Shaping an antibody to the helical surface of NrdH-redoxin

A surface that mixes greasy and charged side chains poses a chemical problem: a binder has to cover the nonpolar parts without stranding a charge away from water. This site on NrdH-redoxin from Jeotgalibacillus is such a mixture, with prolines and phenylalanines among basic and acidic residues, mostly on helices.

The target sequence is: MQKVVLYTQPQCPPCEIVKKFFRAHEIQFEEINIKNDVESRQFMIDQLASYSTPTVLINDAEVVRGFNLEELAGKLNIVCE

The starting antibody Fv is: VH: EVQLVESGGGLVQPGGSLRLSCAASGFSLKNADMHWVRQAPGKGLEWVGWIDTYDGETDYADSVKGRFTISADTSKNTAYLQMNSLRAEDTAVYYCARLLLSFNYWGQGTLVTVSS VL: DIQMTQSPSSLSASVGDRVTITCRASQDIQGVLAWYQQKPGKAPKLLIYSASSLQSGVPSRFSGSGSGTDFTLTISSLQPEDFATYYCQQDSIKTITFGQGTKVEIK

Computed backbone of the complex, before any changes:
Amino acid sequence: MQKVVLYTQPQCPPCEIVKKFFRAHEIQFEEINIKNDVESRQFMIDQLASYSTPTVLINDAEVVRGFNLEELAGKLNIVCE
Amino acid sequence: EVQLVESGGGLVQPGGSLRLSCAASGFSLKNADMHWVRQAPGKGLEWVGWIDTYDGETDYADSVKGRFTISADTSKNTAYLQMNSLRAEDTAVYYCARLLLSFNYWGQGTLVTVSS
Amino acid sequence: DIQMTQSPSSLSASVGDRVTITCRASQDIQGVLAWYQQKPGKAPKLLIYSASSLQSGVPSRFSGSGSGTDFTLTISSLQPEDFATYYCQQDSIKTITFGQGTKVEIK
């Protein structure tokens, strides 16, 4: 069972697209909105080396930075048709 | 093979009502964004509205808000567009579509003509 | 609502020409932009999603670029089958908006 964490912020159309993508493929995920969560925002920047949302952390190891659904699908083994 | 098939178009008088259906095959409407898009003769594409079957949320273009209702029956794998208080400017080919990035599928369209 | 303005409204070009169509959004759409081709009597066909990603089965002469508010579709060497109308499309949190279309005519 894979662990997926999605970092988001308000007024982020790419973030909403990623959530819809996950739901369409029945991918379980935890959403972390960074707007008022200084610790999560700092973790994203410092530990994930990502400066924008969306950012996806897979199994506490692999990071997809930014809006890159091809990379995301590949790392989650989702076939894009 | 993914297919979307619209049905229910036809000739209707102004002020009338019509219900369009969009039967999906090759994928499940469960947890899907389904859109309606229309195109008046000789004109460009106009988004009508959508439904997120995950939570039933809908939204509509201002031009149809209050007159059109989008729904879905996931057990029949079918989405619907209920059109009320029809006007001449609603005359168009109506498409149902899935518009999620590379998951991009359109039906063939069904013509709705609103004329006295 | 986000408005999408395409330019030009129409163009005529010869086979082999490089064709460029632009699309400007009224606000930053953060790369959530698609390009479609539509031939008469047919449903639109997706060419490009996420501003620059080529849809499977689309010839490599089609490419997309841009970010923020300014986006471009390029056909590197126009072919006879590329006679069509082209639309850009944005997908905001609440609404989808299409550009008004660009008709490409082959001389």

Residues are numbered sequentially along each chain, with antibody positions marked VH or VL. Every structure here, and every gain, loss or tie, comes from computation rather than measurement. Each mutant is made from and compared with the template, the best design so far. The first template has no reliably modelled position on the target.

Should VH arginine 98 to lysine, with VH tyrosine 105 to threonine, go into affinity maturation? No; the pair is predicted to undermine binding. These CDR-H3 mutations keep a positive charge and remove an aromatic ring, but neither design docks convincingly, so contacts cannot explain the loss.

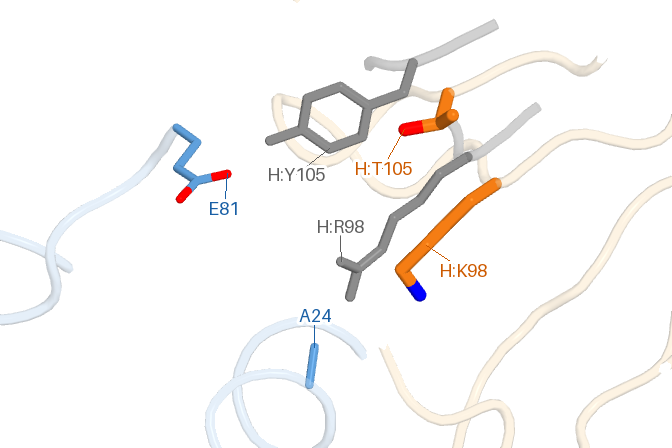
VH arginine 98 to lysine and tyrosine 105 to threonine near target Ala24 and Glu81, with old side chains gray, new ones orange and target residues blue. These views use one predicted model apiece and draw its polar contacts as dashes; the text follows the consensus of the predictions, so the two can differ.

Is it true that VH asparagine 31 to glutamate, with VL aspartate 91 to leucine, would impair recognition? True, the prediction is poorer. CDR-H1 gains an acid and CDR-L3 loses one. Placement remains uncertain, and neither mutation can be singled out.

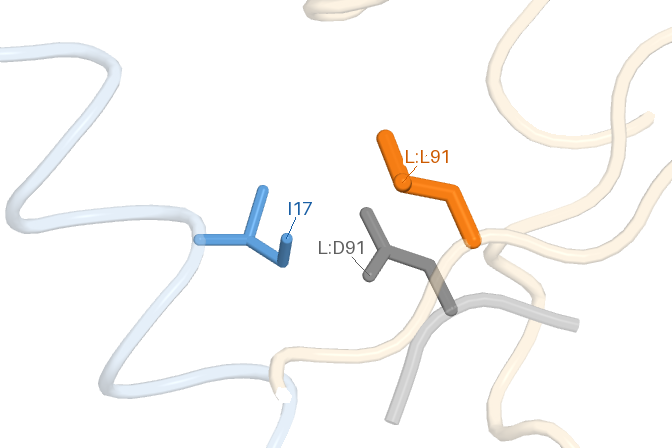
VL aspartate 91 to leucine, with target Ile17.

Does VH aspartate 33 to lysine, with VH tyrosine 105 to phenylalanine, make a better, worse or equivalent binder? Worse, as modelled. The pair reverses a CDR-H1 charge and removes a CDR-H3 hydroxyl, with no trustworthy interface to show which matters.

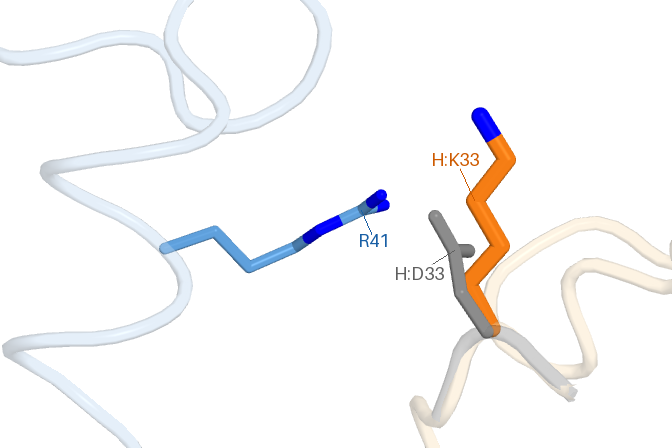
VH aspartate 33 to lysine, with target Arg41 and the old binder laid onto the new pose.

Are VH tyrosine 54 to serine and VL valine 32 to proline worth keeping? No; together they are expected to weaken binding. CDR-H2 loses a ring and the CDR-L1 backbone is constrained, but the complex is still too uncertain to interpret.

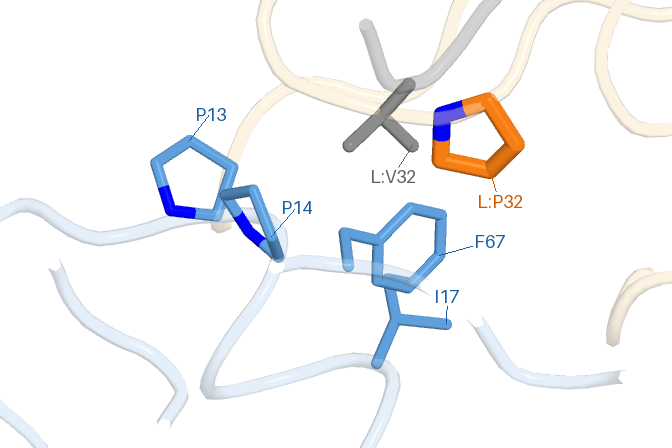
VL valine 32 to proline, with target Pro13, Pro14, Ile17 and Phe67.

Would VH asparagine 31 to serine harm recognition? It would, by the prediction. Both replacements tried here have been in losing mutants, which may mean the amide is useful, though no dependable contacts confirm it.

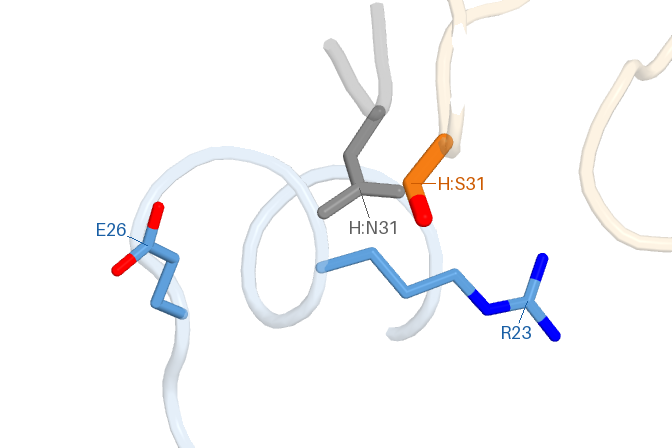
VH asparagine 31 to serine, with target Arg23 and Glu26.

How does VH tyrosine 54 to arginine, with VL serine 50 to arginine, compare? It gives a worse predicted binder. Adding positive charge to CDR-H2 and CDR-L2 still yields no settled complex, so the starting design remains the template.

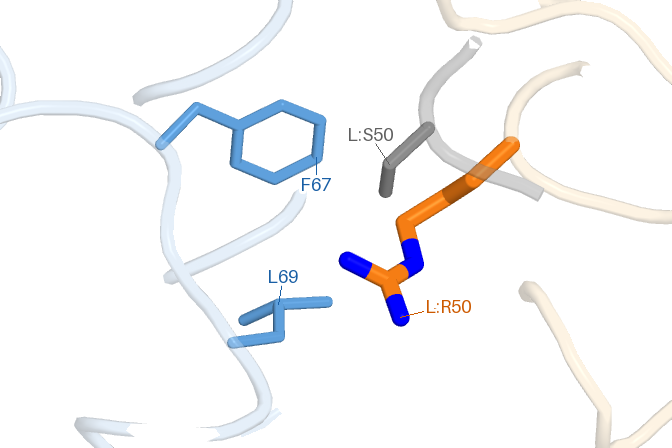
VL serine 50 to arginine, with target Phe67 and Leu69.

Should VH serine 102 to glycine go forward? Yes; it is predicted to boost binding, and this mutant becomes the template. The antibody now has a credible position on the target, although the glycine makes no lasting contact itself. Glycine allows backbone angles that other residues resist, so it may let CDR-H3 adopt a shape that fits.

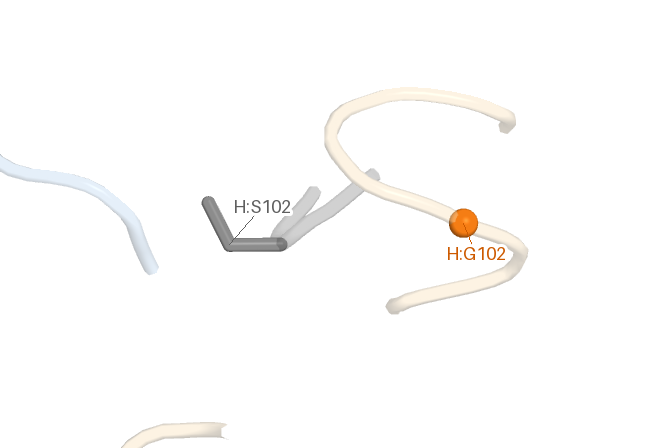
VH serine 102 to glycine, with the old binder laid onto the new pose and no target residue close enough to draw.

Would VL valine 32 to isoleucine impair recognition? No; predicted recognition stays steady, and the template is unchanged. Both branched side chains lie against the target's nonpolar patch of Pro13, Pro14, Ile17 and Phe67, so the extra carbon reaches nothing new. Elsewhere, VH Asp33 loses its packing against target Lys20, as does VL Ser50 against target Phe67.

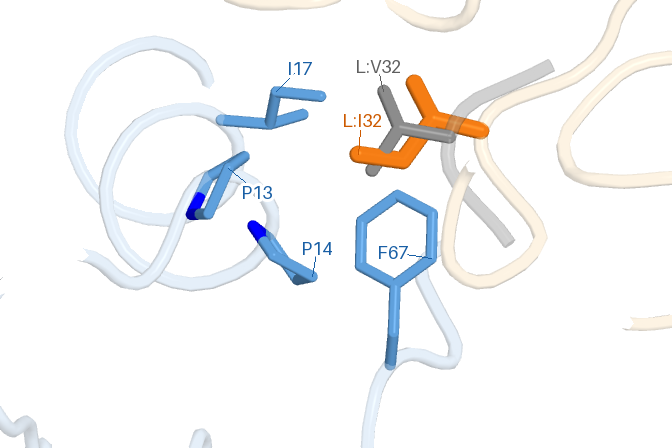
VL valine 32 to isoleucine, with target Pro13, Pro14, Ile17 and Phe67.

Is VL valine 32 to isoleucine, combined with VL aspartate 91 to histidine, better, worse or equivalent? Far better in the prediction, and both mutations enter the template. VL Ile32 covers the same patch. Where VL Asp91 only grazes target Pro13 and Ile17, histidine rests against Ile17. The same side contacts disappear again, along with that of VL Ile93 to target Pro13.

Since isoleucine alone is neutral, histidine appears decisive, at least in its company. A largely uncharged ring plausibly suits this greasy spot better than a carboxylate. The earlier leucine here is no fair comparison, having come with another mutation in a poorly placed antibody.

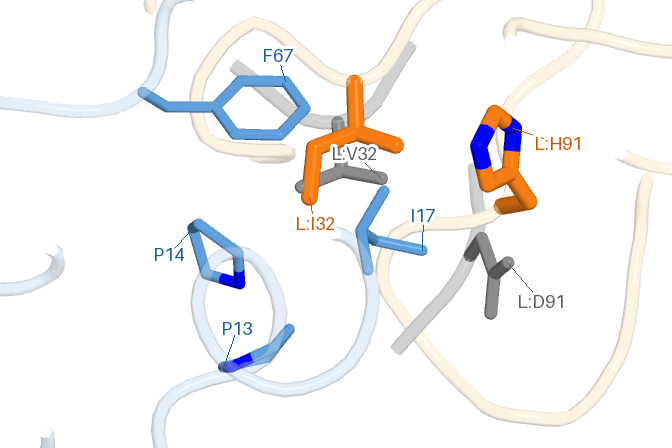
VL valine 32 to isoleucine and aspartate 91 to histidine, with target Pro13, Pro14, Ile17 and Phe67.

Does VL glutamine 30 to phenylalanine deserve a place? Yes; modelled binding improves, and it joins the template. In CDR-L1, glutamine touches target Pro14, while phenylalanine spans both Pro13 and Pro14. Aromatic faces pair well with proline rings, a likely source of the gain.

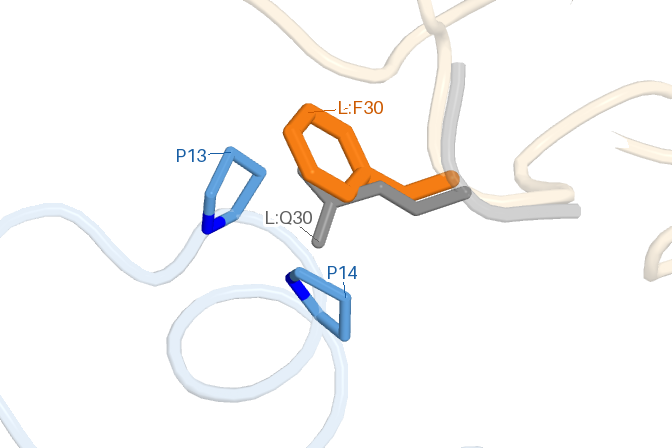
VL glutamine 30 to phenylalanine, with target Pro13 and Pro14.

Would VH leucine 100 to aspartate, with VH asparagine 104 to aspartate, damage recognition? Yes, severely, according to the prediction. In CDR-H3, VH Leu100 only brushes target Ala24 and His25, whereas aspartate sits against Phe21 and His25 and hydrogen bonds to the histidine. Position 104 loses its faint contact with target Glu81. This mutant alone cannot tell us which acid is costly.

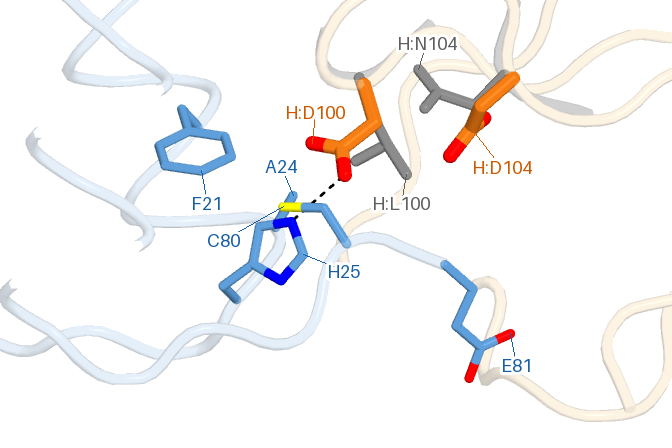
VH leucine 100 and asparagine 104 to aspartate, with target Phe21, Ala24, His25, Cys80 and Glu81.

How does VH leucine 100 to aspartate fare alone? Its predicted binding is equivalent, so the template stands. The contacts with target Phe21 and His25 form again, hydrogen bond included. Perhaps they only repay the cost of pulling a carboxylate out of water.

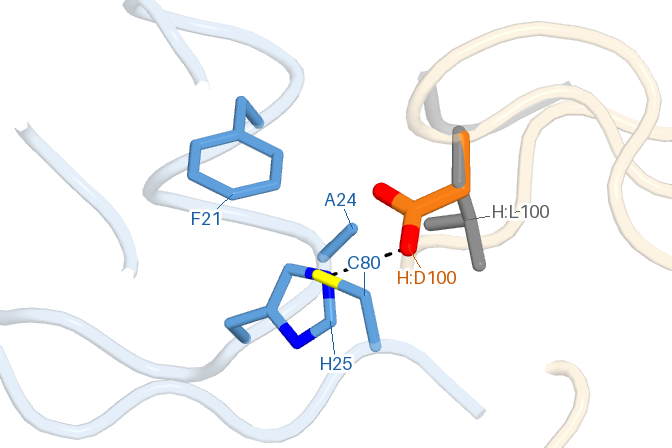
VH leucine 100 to aspartate, with target Phe21, Ala24, His25 and Cys80.

Should VH asparagine 104 to aspartate advance by itself? No; predicted binding falls sharply, enough to account for the double mutant. The antibody no longer docks reliably. The asparagine lies near target Glu81, the chain's acidic last residue, so repulsion is a reasonable explanation.

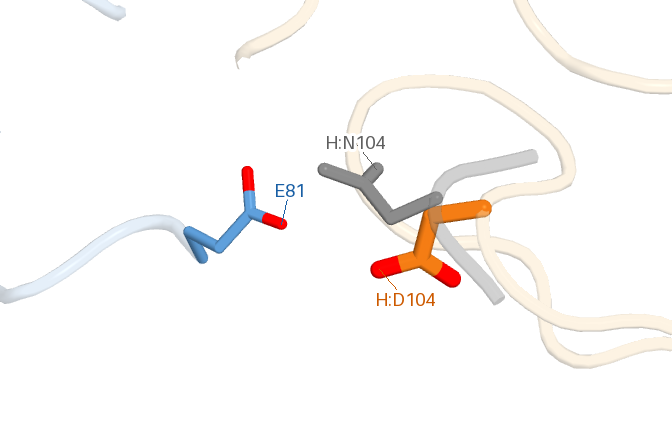
VH asparagine 104 to aspartate, with target Glu81.

Is it true that VH phenylalanine 103 to leucine would hurt recognition? Not true; the prediction holds level, and the template keeps phenylalanine. Neither residue consistently touches the target, and this CDR-H3 position seems to accept either hydrophobic shape.

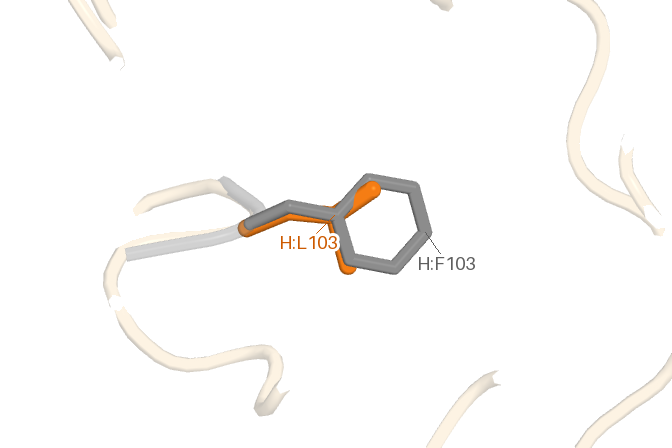
VH phenylalanine 103 to leucine, with no target residue close enough to draw.

Is VH alanine 32 to methionine better, worse or equivalent? Worse, by computation. Methionine reaches from CDR-H1 to target Ala24, where alanine makes no regular contact, and VH Asp33 regains target Lys20. These added contacts do not explain the decline; the larger residue may crowd the loop.

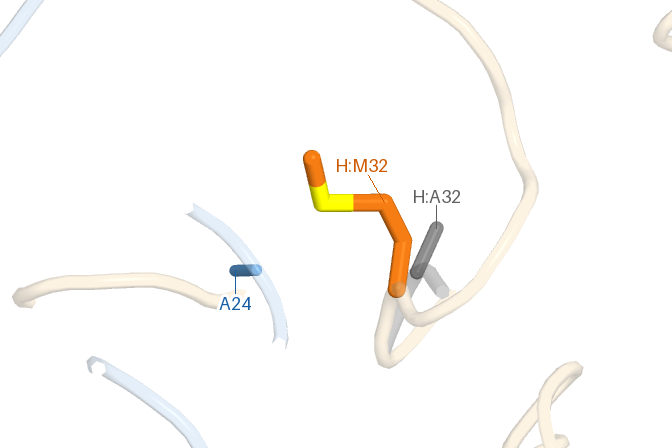
VH alanine 32 to methionine, with target Ala24.

Should VL phenylalanine 30 to isoleucine be adopted? No; it is expected to weaken binding greatly. Isoleucine fails to hold the ring's contacts with target Pro13 and Pro14, and VL Ile32 also loses Pro13. Given that even glutamine reaches Pro14, reach and shape seem to matter beyond greasiness.

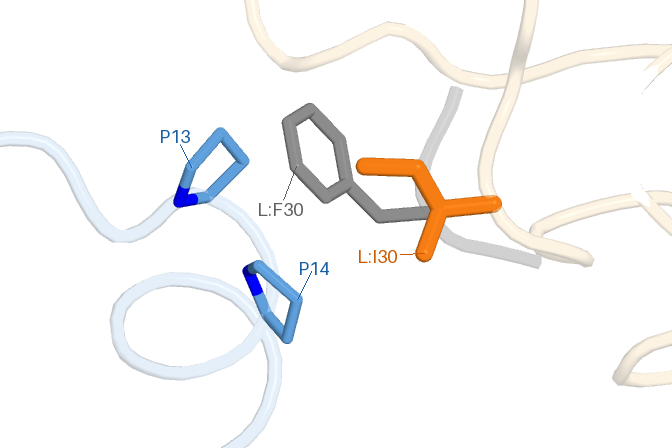
VL phenylalanine 30 to isoleucine, with target Pro13 and Pro14.

Would VH leucine 100 to aspartate, with VL isoleucine 96 to glycine, impair recognition? No; predicted recognition improves, and both enter the template. The aspartate replaces leucine's glancing contacts with packing and a hydrogen bond to target His25, and VH Asp33 again meets target Lys20. Position 96 in CDR-L3 has no persistent target contact before or after. Because the aspartate alone is neutral, glycine probably helps indirectly, perhaps by giving the loops room, but it is never tested alone.

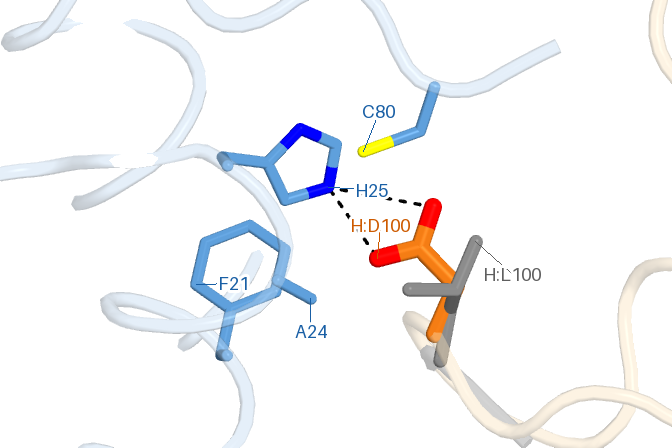
VH leucine 100 to aspartate, with target Phe21, Ala24, His25 and Cys80.

What about VH aspartate 100 to leucine, with VL isoleucine 32 to leucine? That is a far worse predicted binder, and neither is kept. VH Leu100 gives up the hydrogen bond to target His25 and merely skims Phe21 and Ala24. VL Leu32 touches the same nonpolar patch as isoleucine, but VL Tyr49 and Ser53 lose their packing against target Glu70. The antibody may have shifted, and the blame cannot be divided.

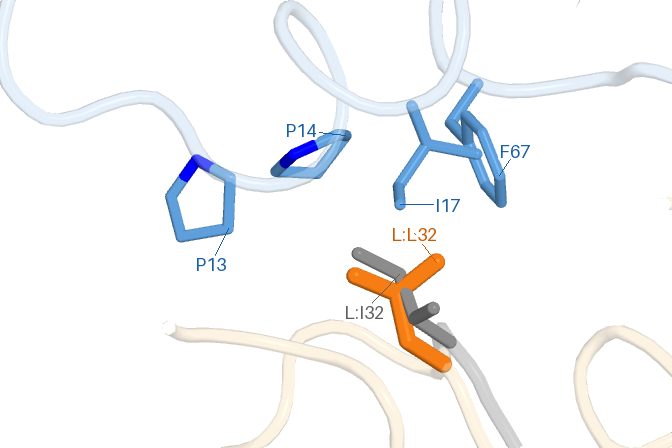
VL isoleucine 32 to leucine, with target Pro13, Pro14, Ile17 and Phe67.

The best design overall carries VH Asp100 and Gly102 with VL Phe30, Ile32, His91 and Gly96. It has a confidently modelled interface and is predicted to bind far better than the start.

Its sequence is: VH: EVQLVESGGGLVQPGGSLRLSCAASGFSLKNADMHWVRQAPGKGLEWVGWIDTYDGETDYADSVKGRFTISADTSKNTAYLQMNSLRAEDTAVYYCARLDLGFNYWGQGTLVTVSS VL: DIQMTQSPSSLSASVGDRVTITCRASQDIFGILAWYQQKPGKAPKLLIYSASSLQSGVPSRFSGSGSGTDFTLTISSLQPEDFATYYCQQHSIKTGTFGQGTKVEIK

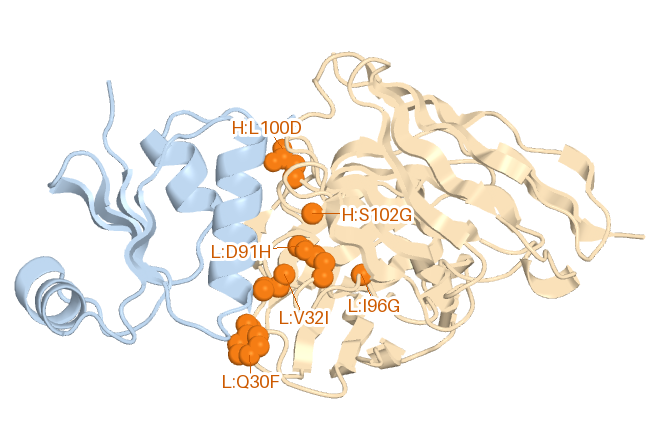
The final complex, with the target pale blue, the antibody pale orange and side chains that differ from the start as orange spheres.

For the target's nonpolar surface, the predictions favor an aromatic ring at VL 30 over Pro13 and Pro14, and a branched hydrophobe at VL 32 against those prolines, Ile17 and Phe67. VH Leu101 covers target Phe21, Leu69 and Cys80. Histidine is preferred to aspartate at VL 91, although it is not among the final model's main contacts. Glycine is favored at VH 102 and, less certainly, VL 96, apparently for indirect reasons.

The polar surface takes matching partners in the model. VH Asp33 and Asp52 form salt bridges with target Lys20, VH Asp100 hydrogen bonds to target His25, and VH Asn31 and Tyr54 lie against target Arg23. VL Tyr49 and Ser53 meet target Glu70, the serine through a hydrogen bond. The target's backbone is hydrogen bonded at Ala24 by VH Arg98, and at Glu81 by VH Tyr105 and VL Gln55. Most of these residues are inherited from the start and never tested singly.

The predictions argue against an acid at VH 104, isoleucine at VL 30, methionine at VH 32, serine at VH 31, and leucines together at VH 100 and VL 32. They favor a close fit over the prolines and well-matched charges more than added contact for its own sake.